# Nanobody mutations against a Bacteroidota N-acetyltransferase

Target N-acetyltransferase: MTDQYIFTSARLGFRAWRPTDIVPMAAINADAEVMEFFPDTKTLAETEEFIVRMQQQQGDKGYCYYAVDVLSSGLFIGFIGLCYQTYDAPFTPCTDIGWRLHKQVWGMGYATEGAERCLEYGLNDLRLKEIYAIAPKINTRSVQVMNKIGMQKVGEFQHPLLVGDDRLRDCVVYKT

Starting nanobody (numbered sequentially, not by an antibody scheme): EVQLVESGGGLVQAGGSLRLSCVASGITAGLGYMAWYRQPPGNERDWVATIGRLRTIYADSVKGRFTVSRDNAKNTLYLQMNSLEPEDTATYYCWDVDRQIWGQGTLVTVSS

However plausible they look, the structures and binding effects below were computed, not measured.

## Y33D + V97F

In the starting nanobody, Y33 of CDR1 lay against target P39, and V97 of CDR3 against target L161. With both mutated, predicted binding was stronger, and this variant became the parent sequence.

The nanobody shifted, bringing D33 against target L161 and F97 against both P160 and L161, while binder T28 and A29 gained hydrogen bonds to target E49. The phenyl ring plausibly covered the nonpolar proline and leucine better than valine had, though the gain could not be assigned to either mutation alone.

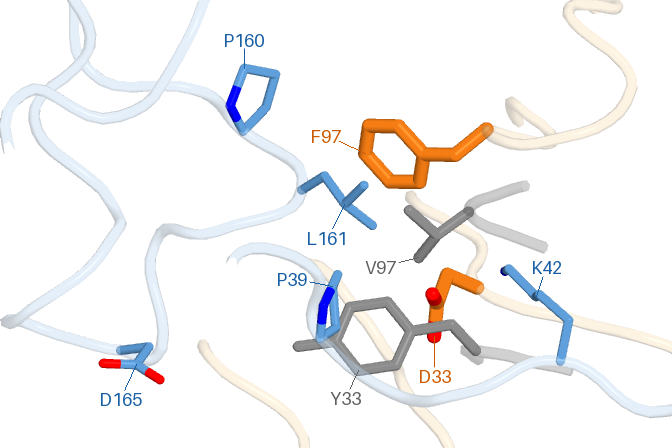
Y33D + V97F with target P39, K42, P160 and L161, showing old side chains in gray, new ones in orange and target residues in blue. In every panel, a dashed line is a polar contact in that particular model; the text counts only contacts that most of the models share.

## G52T

Binder G52, in CDR2, had no consistent contact with the target. Predicted affinity rose with threonine there, and the mutation was carried forward.

T52 rested on target P39, and binder D33 now formed a salt bridge with target K42. A short side chain probably filled space that glycine had left empty beside the proline ring.

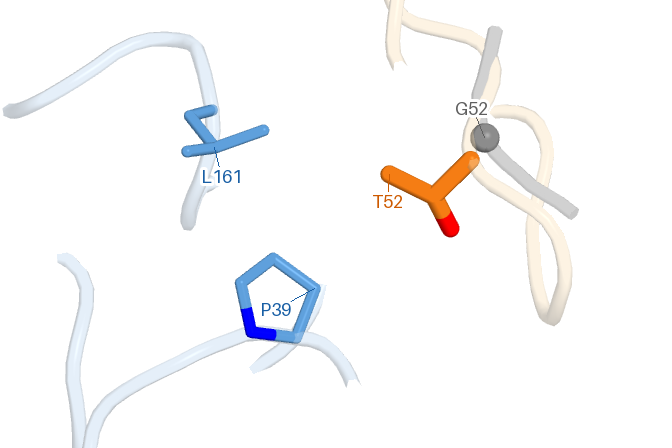
G52T with target P39 and L161.

## T28G + R53Y

Binder T28 hydrogen-bonded to target E49, while binder R53, in CDR2, lay against target D40 and formed a salt bridge with it. The double mutation was strongly disfavored by the calculation.

No reliable binding pose emerged. Glycine lacks threonine's hydroxyl and tyrosine lacks arginine's charge, so either change may have cost a polar link to an acidic target residue.

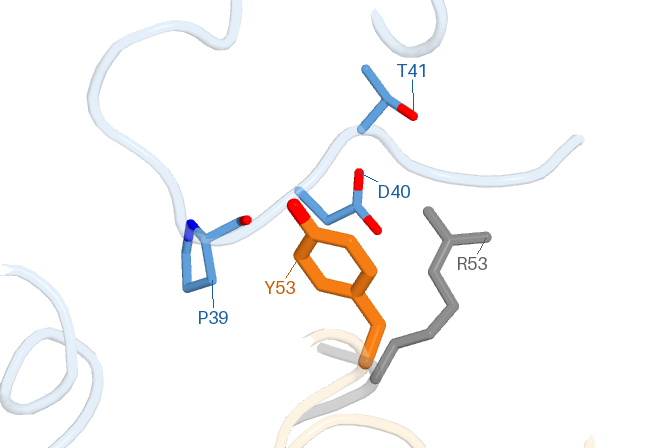
R53Y, overlaid on the parent's pose, with target P39, D40 and T41.

## F97M

Binder F97 covered target P160 and L161. Substituting methionine was predicted to destabilize the complex severely.

The nanobody could no longer be placed with confidence. Since methionine is also hydrophobic and fairly large, this single mutation suggested that the site needed the shape of the flat, rigid ring as well as its nonpolar character.

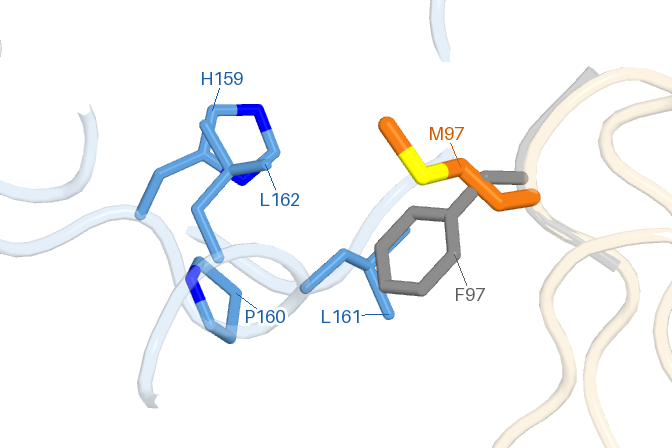
F97M with target H159, P160, L161 and L162.

## T52M + F97A

This variant altered binder T52, which touched target P39, and F97, which touched target P160 and L161. Predicted binding was far weaker.

The binding geometry became uncertain. Losing the ring could have been enough, given the F97M result, so little could be learned about methionine at position 52.

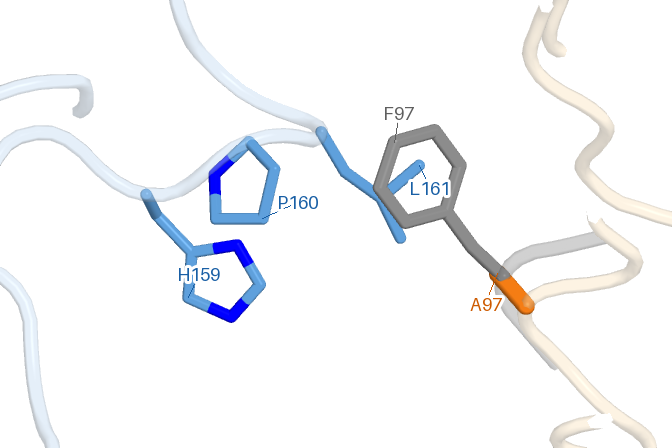
F97A with target H159, P160 and L161.

## F97S

Serine next replaced the binder's F97 ring over target P160 and L161. Predicted affinity fell sharply.

S97 only grazed target L161. Binder W95 picked up a contact with that leucine, but D33 lost its own, T50 lost a hydrogen bond to the target P160 backbone, and T52 left target P39. The phenylalanine therefore seemed to help seat neighboring residues too.

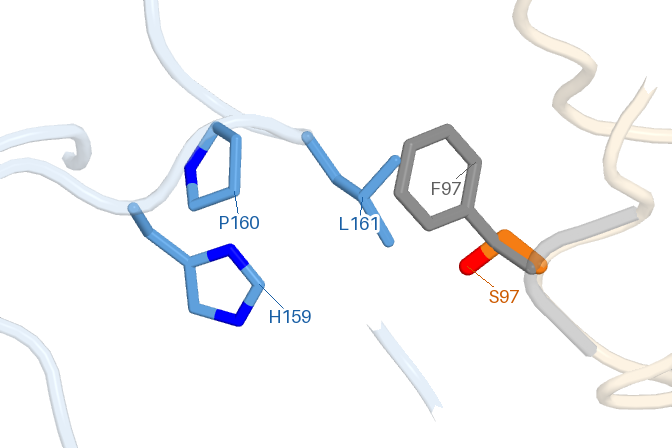
F97S with target H159, P160 and L161.

## Q100R

Binder Q100, in CDR3, hydrogen-bonded to the backbone of target Y84 and T86, and both packed against and hydrogen-bonded to Q85. Arginine here was predicted to diminish binding greatly.

The modelled complex had no dependable pose. Glutamine's amide can both donate and accept hydrogen bonds, whereas arginine's longer, charged side chain only donates, which probably made it a poor match for this stretch of backbone.

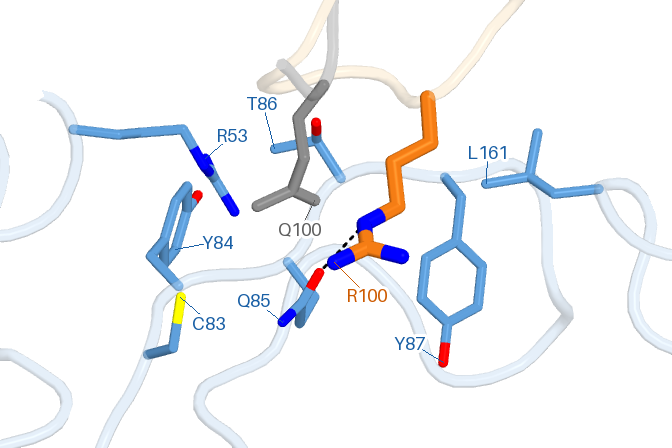
Q100R with target Y84, Q85, T86 and Y87.

## F97V + Q100R

Here binder F97, on target P160 and L161, reverted to valine, and Q100, bonded to target Y84 through T86, again became arginine. The calculation heavily disfavored the pair.

Placement was again unreliable. Q100R had done as much by itself, so the cost of valine could not be separated out.

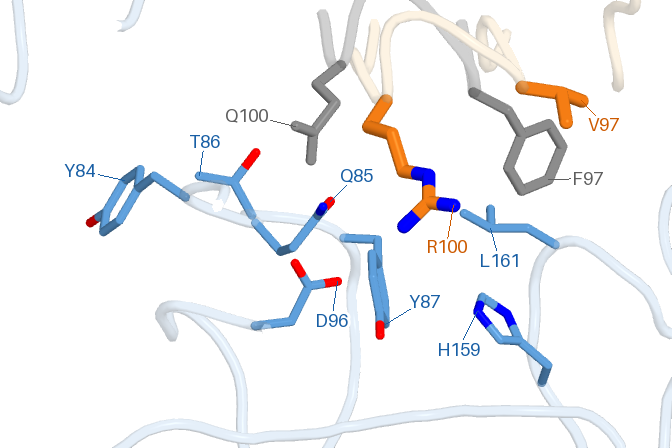
F97V + Q100R with target Y84, Q85, T86, H159 and L161.

## D98R + Q100R

Binder D98, in CDR3, formed a salt bridge with target K42 and a backbone hydrogen bond to target R53, while Q100 held target Y84 through T86. With arginine at both positions, predicted binding was much weaker.

No convincing pose was found. Reversing the charge at 98 would be expected to repel the target's lysine and arginine, but Q100R masked any such effect.

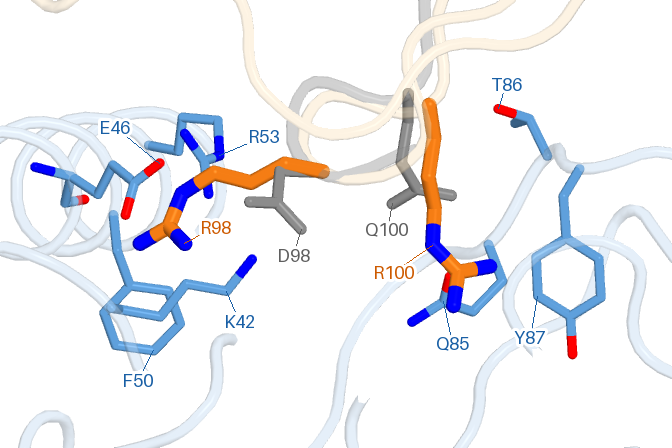
D98R + Q100R, overlaid on the parent's pose, with target K42, R53, Q85 and T86.

## R99W

Binder R99, in CDR3, formed a salt bridge with target E49 but also pressed against the like-charged target R53. Tryptophan left predicted affinity essentially unchanged, and the parent sequence was kept.

W99 packed against both residues, and binder D98 switched its salt bridge from target K42 to target R53. Binder D33 also lost K42, and T52 lost target P39. Relief of charge repulsion and the new packing may have roughly balanced these losses and that of the E49 salt bridge.

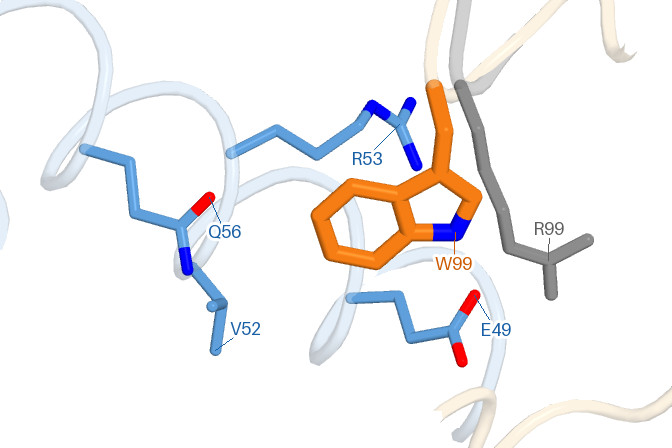
R99W with target E49, V52, R53 and Q56.

## A29V + L54Y

Binder A29, in CDR1, nestled against target A45, E46 and E49, with a backbone hydrogen bond to E49. L54, in CDR2, only brushed target P39 and D40. Together the mutations were predicted to destabilize the complex markedly.

The variant had no well-defined pose. Branched valine may have crowded the target helix, or tyrosine may have fitted poorly near target D40, but neither was tested alone.

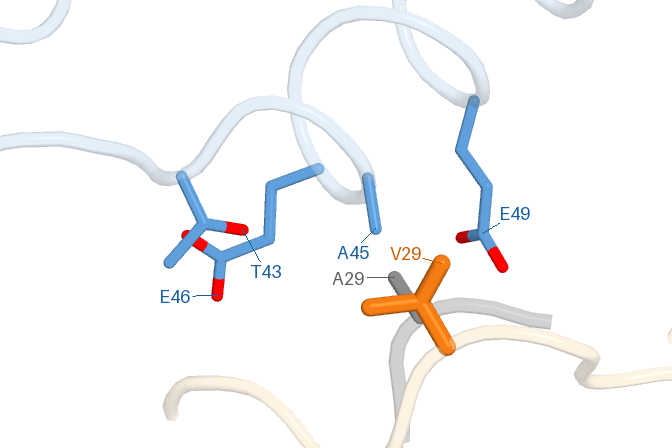
A29V, overlaid on the parent's pose, with target T43, A45, E46 and E49.

## I27P + D33L

In CDR1, binder I27 made only glancing contact with target E49, while D33 paired with target K42 and touched L161. Predicted affinity fell steeply for this variant.

Its position on the target was uncertain. Leucine could not keep the salt bridge, and proline may have distorted the loop that presented binder T28 and A29.

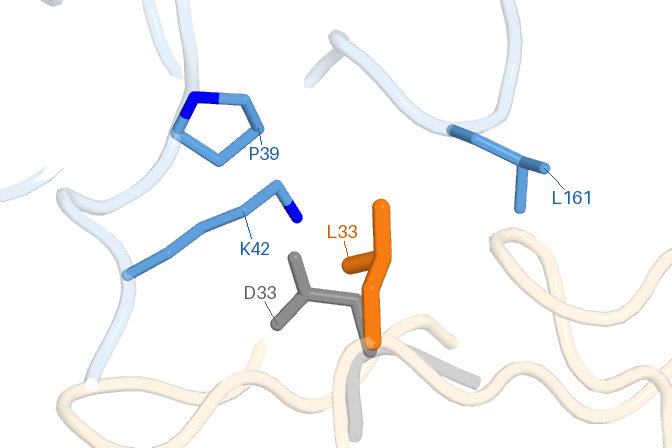
D33L with target P39, K42 and L161.

## I57S

Binder I57, in CDR2, lay on target V163 and G164. Serine was predicted to boost binding and entered the parent sequence.

S57 kept the V163 contact and hydrogen-bonded to the G164 backbone. Elsewhere, binder R55 gained a salt bridge with target D165, and Q100 a hydrogen bond to target T86. A small polar side chain probably suited the exposed backbone of this loop better than isoleucine did.

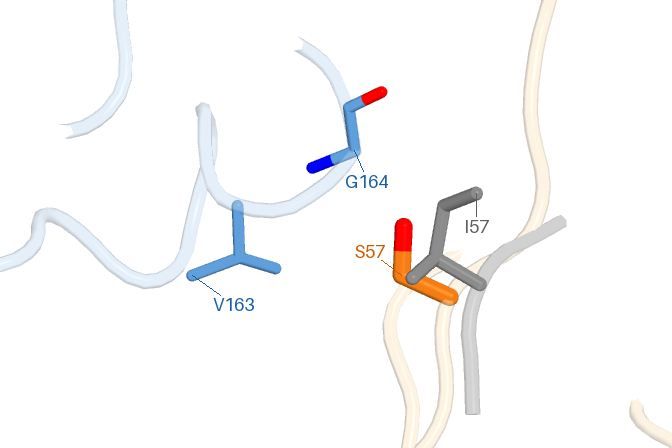
I57S with target V163 and G164.

## L54R + S57T

Binder L54 now packed against target D40, and S57 touched target V163 and hydrogen-bonded to G164. The calculation favored this pair, and both mutations were retained.

R54 kept the packing and added a salt bridge to target D40, which binder R53 also engaged. T57 lay against target V163 and G164 without serine's hydrogen bond, so that bond appeared dispensable. The new charge pair was a plausible source of the gain, although neither mutation was isolated.

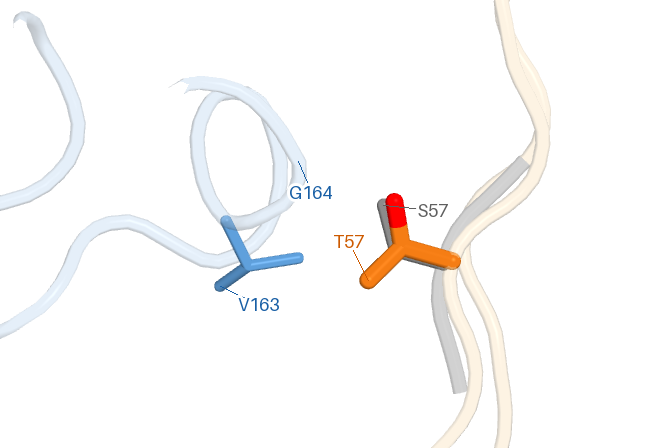
S57T with target V163 and G164.

## D33S + F97I

Binder D33 paired with target K42 and touched L161, and F97 covered target P160 and L161. Mutating both made predicted binding far weaker.

S33 had no lasting target contact, and I97 reached only L161. Binder T50 also lost target P160 and L161, and Y37 lost target D88. New backbone hydrogen bonds in CDR2 apparently could not make up for the missing charge and ring.

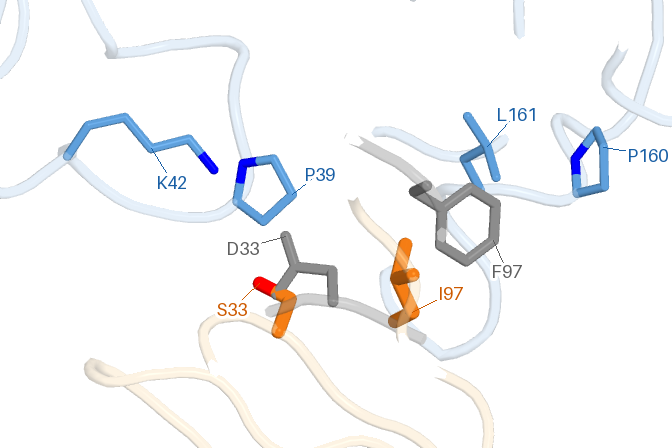
D33S + F97I with target P39, K42, P160 and L161.

## I27L + F97W

Binder I27 sat at the fringe of target E49, and F97 on target P160 and L161. This combination was predicted to diminish binding, though less drastically than the other replacements of F97.

L27 remained peripheral, while W97 kept both contacts and reached target Y87 and H159 as well. The added contacts did not explain the decline. The larger ring may have fitted less comfortably, but I27L could also have contributed.

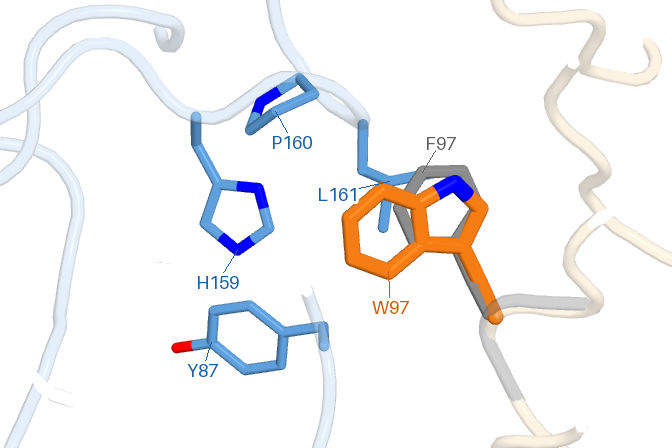
F97W with target Y87, H159, P160 and L161.

## The best design and what the target wants

The best design came from the L54R + S57T variant and carried Y33D + G52T + L54R + I57T + V97F relative to the start. Its predicted binding was far stronger than the starting nanobody's, and its interface was modelled with confidence.

Final nanobody: EVQLVESGGGLVQAGGSLRLSCVASGITAGLGDMAWYRQPPGNERDWVATITRRRTTYADSVKGRFTVSRDNAKNTLYLQMNSLEPEDTATYYCWDFDRQIWGQGTLVTVSS

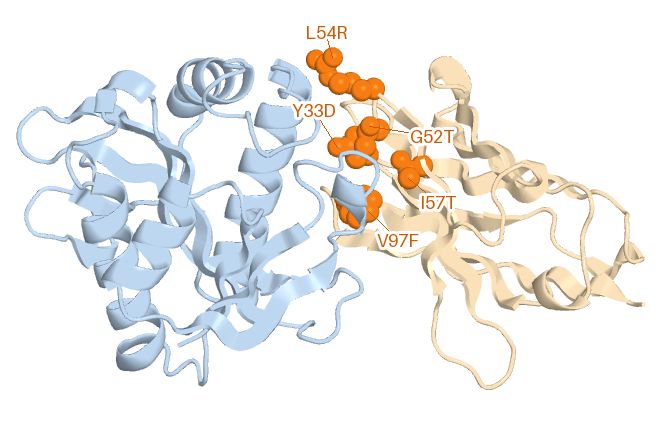
The whole final complex, with the target in pale blue, the binder in pale orange and side chains that differ from the start as orange spheres.

The predictions most clearly favored phenylalanine at binder position 97, over target P160 and L161, and glutamine at 100, against target Y84 through T86. They also favored small hydroxyl-bearing side chains in CDR2: threonine at 52 beside target P39, and serine or threonine at 57 beside target V163 and G164.

Around these, the favored design matched the target's charges, with aspartates at binder 33 and 98 facing target K42 and arginines at binder 53 and 54 facing target D40. Binder T28 and A29 held target E49. Support for these choices was less direct, since they were only changed in pairs. Binder position 99 accepted either arginine or tryptophan.

The calculations argued against flexible or small residues at 97 and arginine at 100, and more tentatively against tryptophan at 97, extra bulk at 29 or removal of the charge pairs with target K42 and D40.